# Side-chain substitutions in a minibinder against a DUF2199 protein

A loop phenylalanine, offering a broad aromatic surface, marks the binding site on the target, a DUF2199 domain-containing protein from Streptomyces. All structures and binding outcomes here are computed predictions, not measurements.

Target sequence: MSIRRVSCPARIVFLDGEMAALDELEGGFTAEQALWCALEEGHTGLHHVIAQCVRGTETAPPWVMWARWPPGNEYGPGRELLRLDSCPAKFLAGAVSEQACSLPEGHVGRHDYEFGPPITEADVMPDWLLRRLDE

Starting minibinder: NKFINMYVNAVKRLIKSLLEFDEIPEVKEIKKEQIKLLKEAIEKDDEESFSALRRSLNSGRGLLHELKRKEEKQ

Here is the predicted structure of the unmutated complex.
Amino acid sequence: MSIRRVSCPARIVFLDGEMAALDELEGGFTAEQALWCALEEGHTGLHHVIAQCVRGTETAPPWVMWARWPPGNEYGPGRELLRLDSCPAKFLAGAVSEQACSLPEGHVGRHDYEFGPPITEADVMPDWLLRRLDE
Amino acid sequence: NKFINMYVNAVKRLIKSLLEFDEIPEVKEIKKEQIKLLKEAIEKDDEESFSALRRSLNSGRGLLHELKRKEEKQ
């Protein structure tokens, strides 16, 4: 029987200067001051979370700004805001229901599509959501 | 929008992670909220709707961790 996997409960709370930098990114969304680590619970090394998504333009592709911080450093200083490449792993690669890992390339721990139980989704989600990637 | 599929998968993963807590009223409400906000974000494709969705996903992640912490103390 599989152990239920969840994301890491470590939190980052950005300083006002960090928030200003995230909110000033051209094409960015509204930044959140407090976020939770995206890696598998119990992982080693640094915590990671997407701090901001930046939309593409005619001349630039969209990209993601990550926050990376050491254990125990919820309130700073010593955080990095950086661009990281995406993990190339995919669940059901090539199928209509393919799910890409959203974590950084080379991340520790399991891929984020492995979080949660392997269940049928029909009983807990509307049909449009189950079929979103099929179309 | 490249981020639509990322958010679809994020909503699916959070709903799956909360499944064992599905009887809790707060979980029922946040699932309804996230499904609604995801649909709105896909339809509107604007900064405000995606920001609202991200905020809801962040709150849902916090709820998950609170519930898991309480479960471990039992």

This phenylalanine, target F29, initially meets F3 on helix 1 of the 74-residue binder and E47, F50 and R54 on helix 3. Each mutant is built on the running best and compared with it.

## 1. F3Y

The F3Y mutant is assessed first, and its predicted binding is far weaker than that of the starting design. Binder F3 nestles among target F29, C53, V54, P62 and V64. Tyrosine hydrogen-bonds to the backbone of target V54 and W63 but loses F29, suggesting that the hydroxyl draws the ring out of a favorable nonpolar fit.

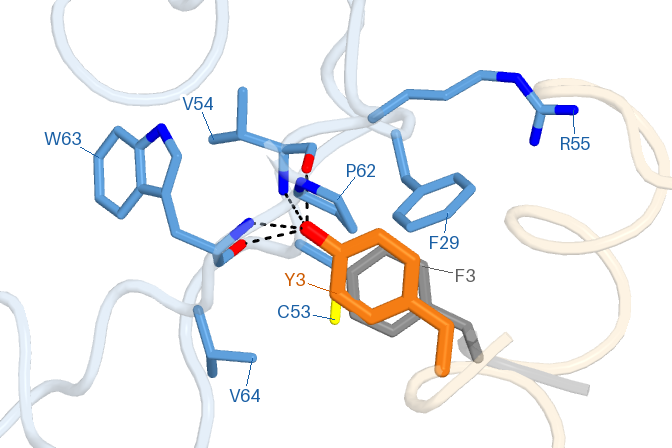
F3Y near target F29, V54 and W63, with the old side chain gray, the new one orange and target residues blue. In every panel, a dashed line is a polar contact in that particular model; the text counts only contacts that most of the models share.

## 2. I35F/E47F

If I35F/E47F is made, binding is likely to be much poorer. On helix 2, binder position 35 trades target P126 and W128 for L129, while F47 keeps target F29 and adds G28 and R55. Binder R13 loses its salt bridge to target D112. Neither substitution can be blamed alone.

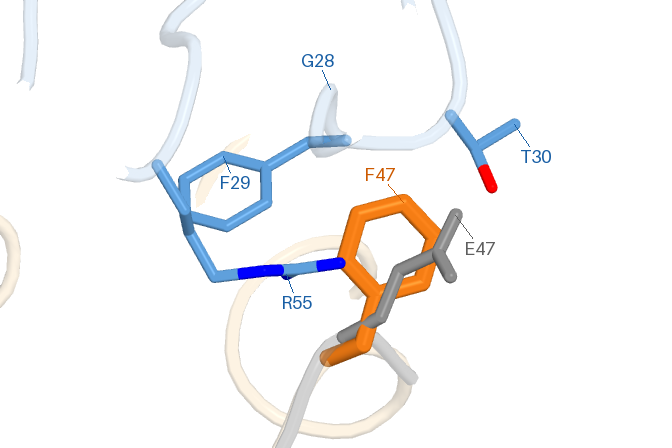
E47F beside target G28, F29 and R55.

## 3. L19K/K68R

Carrying L19K/K68R, the binder is predicted to attach more firmly, and this mutant becomes the running best. On helix 1, L19 rests against target I119 and V124; lysine instead forms a hydrogen bond to target T120 and a salt bridge to D123. On helix 3, R68 retains target V6 and pairs with E41, although it stays near the positive target R4. Binder E71 also gains a salt bridge to that arginine. Both new side chains find acidic partners, which plausibly helps, but their contributions cannot be separated.

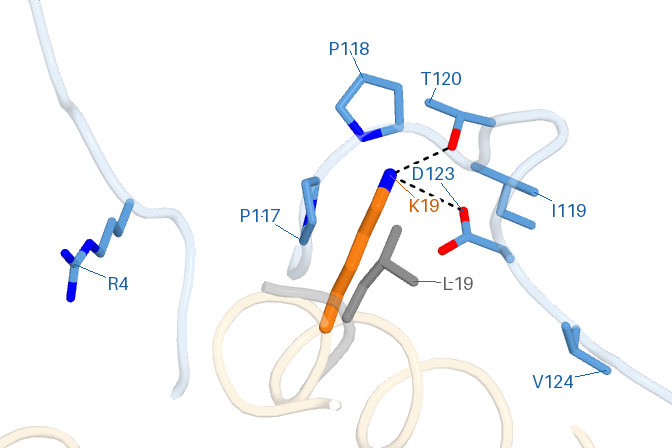
L19K among target P117, T120, D123 and V124.

## 4. R54L/H65Y

For R54L/H65Y, computed binding is far weaker than that of the running best. Binder R54 hydrogen-bonds to the target backbone at T30 and A51, and binder H65 does so at C8 while lying against target P9 and W36. Leucine's side chain cannot make such bonds, and tyrosine may be too large, but the mutant cannot be placed reliably enough to tell.

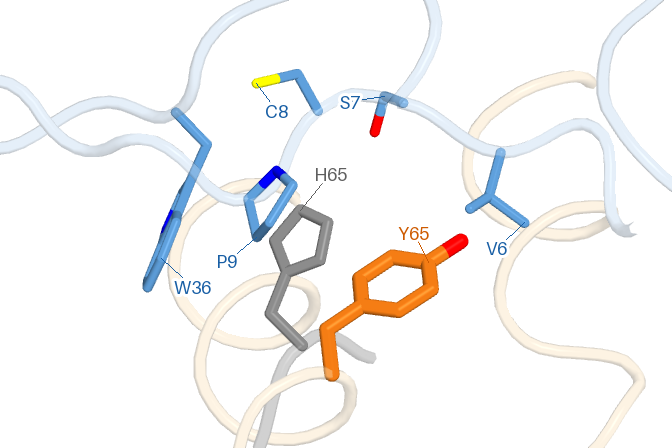
H65Y, laid onto the earlier design's pose, near target C8, P9 and W36.

## 5. F3V/S51N

With F3V/S51N, binding is likely to be much poorer. Valine probably cannot fill the hydrophobic patch occupied by binder F3, and asparagine may disturb the hydrogen bond from S51, on helix 3, to the backbone of target T30. No dependable complex emerges to distinguish these effects.

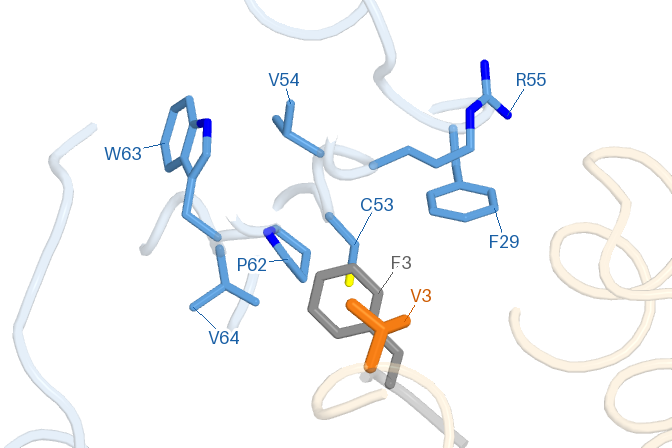
F3V among target F29, C53, P62 and V64.

## 6. K2M/R68E

Bearing K2M/R68E, the binder is expected to hold less firmly. Near the binder's N terminus, M2 keeps target P62 and adds W63. Binder E68 and E72 pair with target R5, but position 68 gives up target V6 and E41, and binder E71 loses target R4. The new contacts apparently fail to repay the old ones.

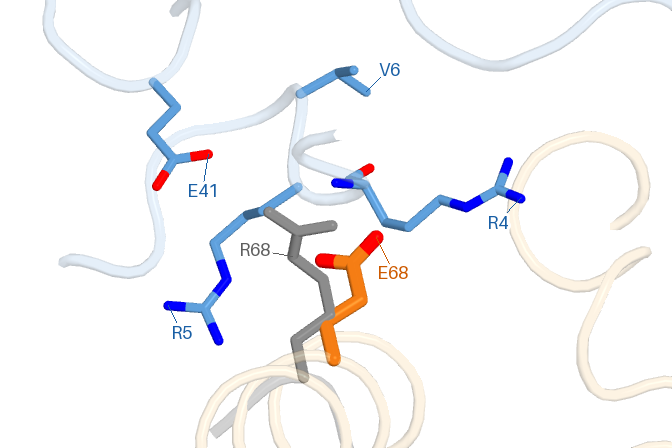
R68E near target R4, R5, V6 and E41.

## 7. S51K

The next mutant is S51K, whose predicted binding falls far below that of the running best. Serine's short hydroxyl reaches the backbone of target T30, and a long, charged lysine may not fit so close an approach. Its own contacts are unknown because the binder's placement becomes uncertain.

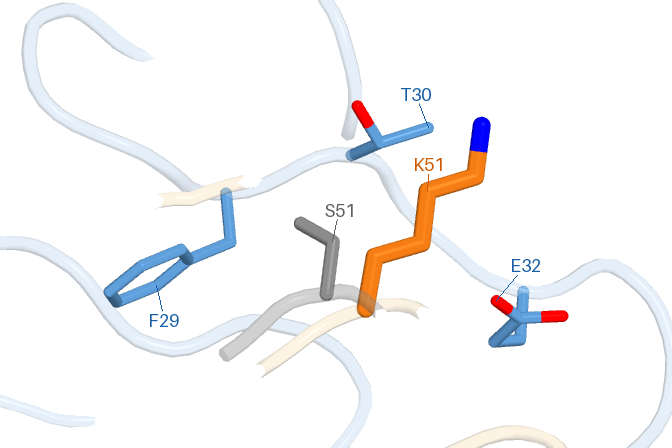
S51K beside target F29, T30 and E32.

## 8. F3I/R61Q

If F3I/R61Q is introduced, much poorer binding is expected, with no trustworthy arrangement of the two chains. Isoleucine remains hydrophobic but lacks the ring that spans target F29 and V64. Glutamine removes the flat, charged group of binder R61, a helix 3 residue lying on target W36. Either loss could matter.

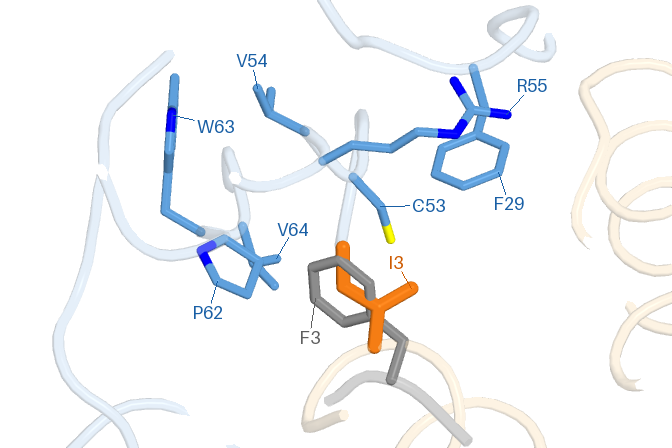
F3I among target F29, V54, P62 and V64.

## 9. E71P

Carrying E71P, the binder is predicted to attach far less firmly. E71, near the end of helix 3, forms a salt bridge with target R4, whereas proline makes no lasting contact and may distort the helix. Distant contacts also disappear, including binder V8 with target R132 and binder K12 with target L129 and L133.

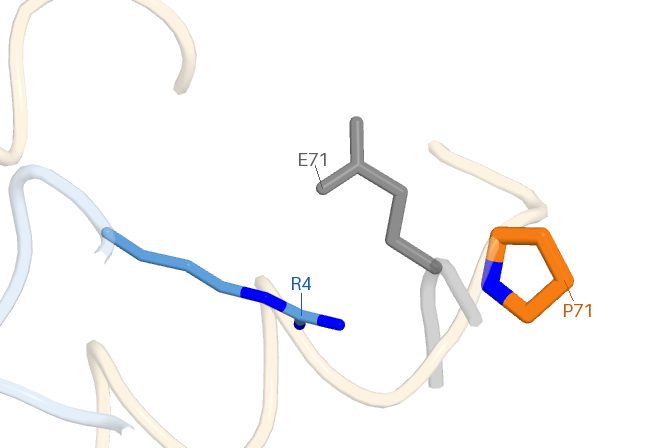
E71P beside target R4.

## 10. R68P

In the case of R68P, modelled binding is weaker than that of the running best. Proline forfeits arginine's contact with target V6 and its salt bridge to E41, and the binder shifts. Contacts gained along helix 1 seem insufficient to offset these losses and proline's poor fit in a helix.

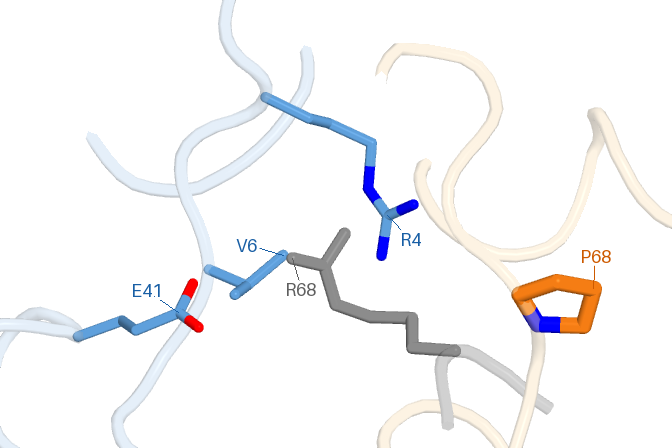
R68P near target R4, V6 and E41.

## 11. S17I

If S17I is made, binding is likely to be better, and the substitution joins L19K/K68R in the running best. On helix 1, serine only grazes target V6 and G116, while isoleucine settles against both, suggesting that it fills a nonpolar gap between two loops. The binder shifts, bringing its F3, M6 and Y7 against target W63, S102 and C53, respectively. Its V8 and K12 lose contacts near the target's C terminus.

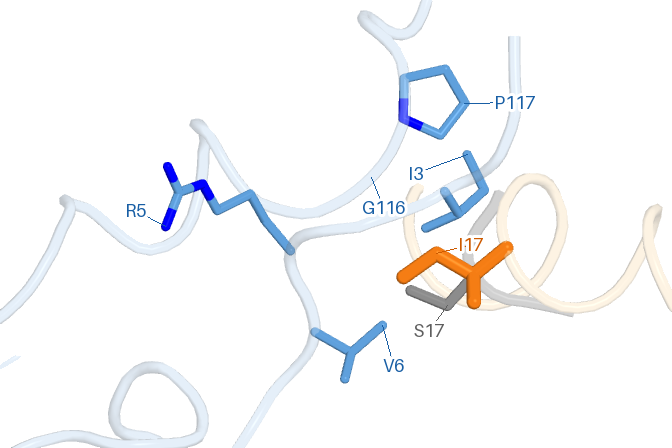
S17I beside target V6, G116 and P117.

## 12. F50I/S51Q

With F50I/S51Q, the binder is expected to attach much less firmly, and its position is unresolved. In the new running best, binder F50 leans on target F29, which binder S51 only brushes. Removal of the aromatic ring, crowding by glutamine, or both may be responsible.

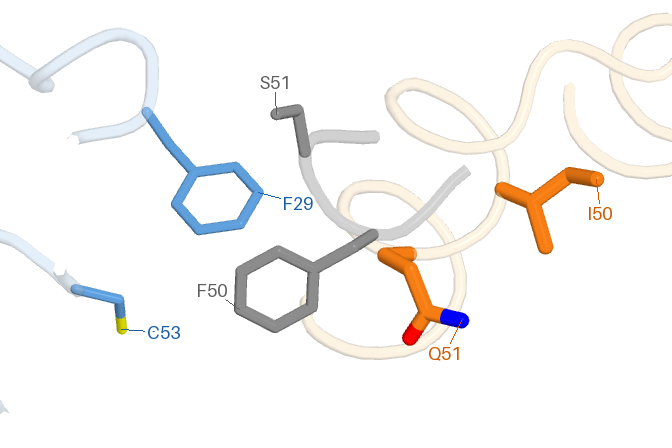
F50I/S51Q, laid onto the earlier design's pose, near target F29 and C53.

## 13. R54M

Assessed next is R54M, with far weaker predicted binding than the running best and no reliable docking geometry. Binder R54 now makes only marginal contact with target F29, T30, A51 and Q52, so the contacts do not explain so large a loss. As with leucine earlier, a nonpolar side chain may be unsuited to the nearby polar backbone.

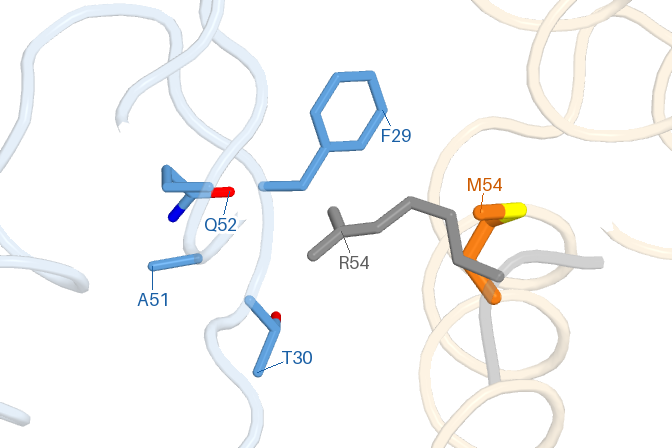
R54M among target F29, T30, A51 and Q52.

## 14. N9D

If N9D is made, binding is likely to be comparable, and the running best keeps N9. Both side chains reach target Q99 from helix 1, and aspartate adds a hydrogen bond to the backbone of target A100. Their similar shape may explain the tolerance.

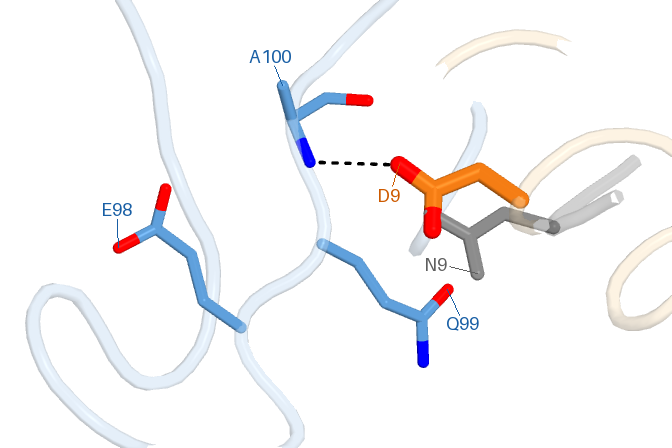
N9D beside target E98, Q99 and A100.

## 15. R61K

Carrying R61K, the binder is predicted to hold far less firmly and has no well-defined bound position. Lysine preserves the charge but lacks arginine's planar guanidinium group. Since the earlier glutamine lacks it too, stacking of this group on target W36 is a plausible requirement.

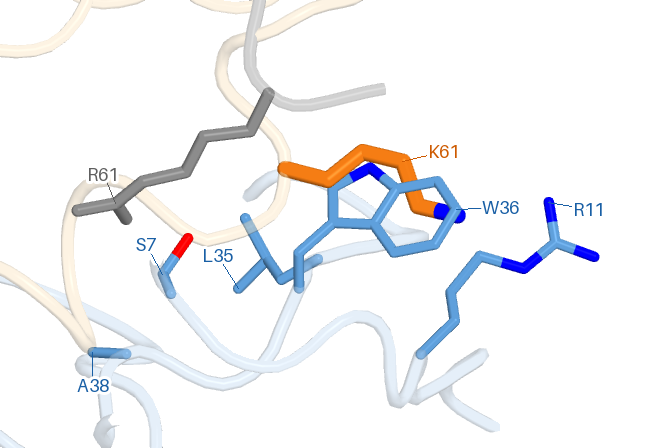
R61K, laid onto the earlier design's pose, near target L35 and W36.

## 16. K16A

For K16A, computed binding is on par with that of the running best, which is retained. On helix 1, K16 touches target P117 and I119, hydrogen-bonds to the P118 backbone and forms a salt bridge with D123. Alanine keeps only target P117, so the lysine's polar contacts may be worth little more than the interactions with water they replace.

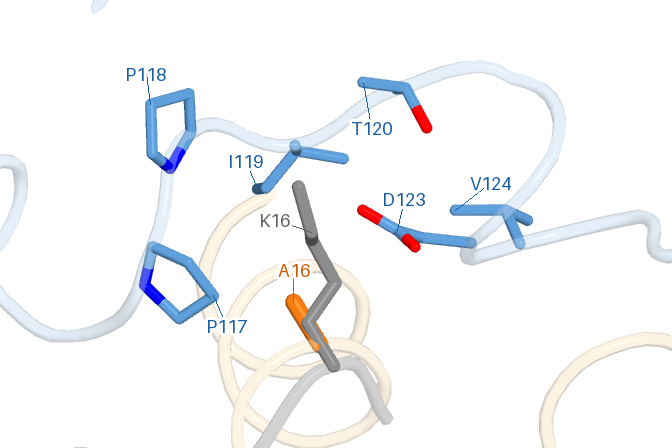
K16A near target P117, P118, I119 and D123.

## What the predictions favor

The best design overall carries S17I/L19K/K68R and is predicted to bind far better than the starting design.

Final sequence: NKFINMYVNAVKRLIKILKEFDEIPEVKEIKKEQIKLLKEAIEKDDEESFSALRRSLNSGRGLLHELRRKEEKQ

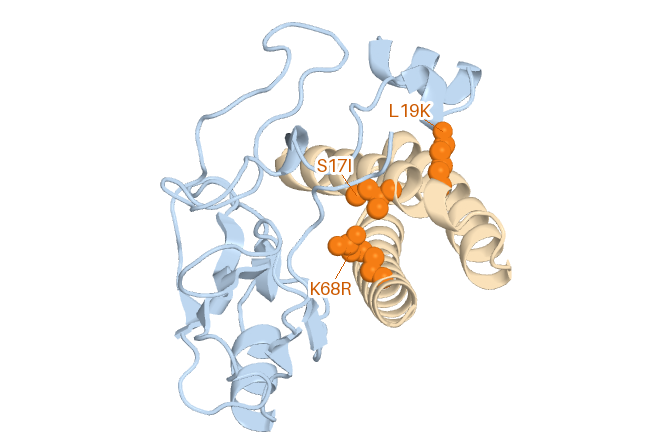
The final complex, with the target pale blue, the binder pale orange and the side chains changed by S17I/L19K/K68R as orange spheres.

The predictions favor an interface carried by binder helices 1 and 3. Phenylalanine at position 3 suits the patch around target F29, isoleucine at 17 suits target V6 and G116, and arginine at 61 suits target W36. Arginine at 54 and a small serine at 51 are also preferred, despite their sparse final contacts. Binder K19 and R68 are favored as a pair, although only R68 retains its salt bridge in the final complex. Support for binder F50 and H65 is less direct, coming from double mutants.

Binder positions 9 and 16 tolerate aspartate and alanine, respectively. The predictions argue against proline late in helix 3, a hydroxyl on the ring at position 3, longer side chains at 51, and replacements at 54 or 61 that preserve only arginine's approximate size or its charge.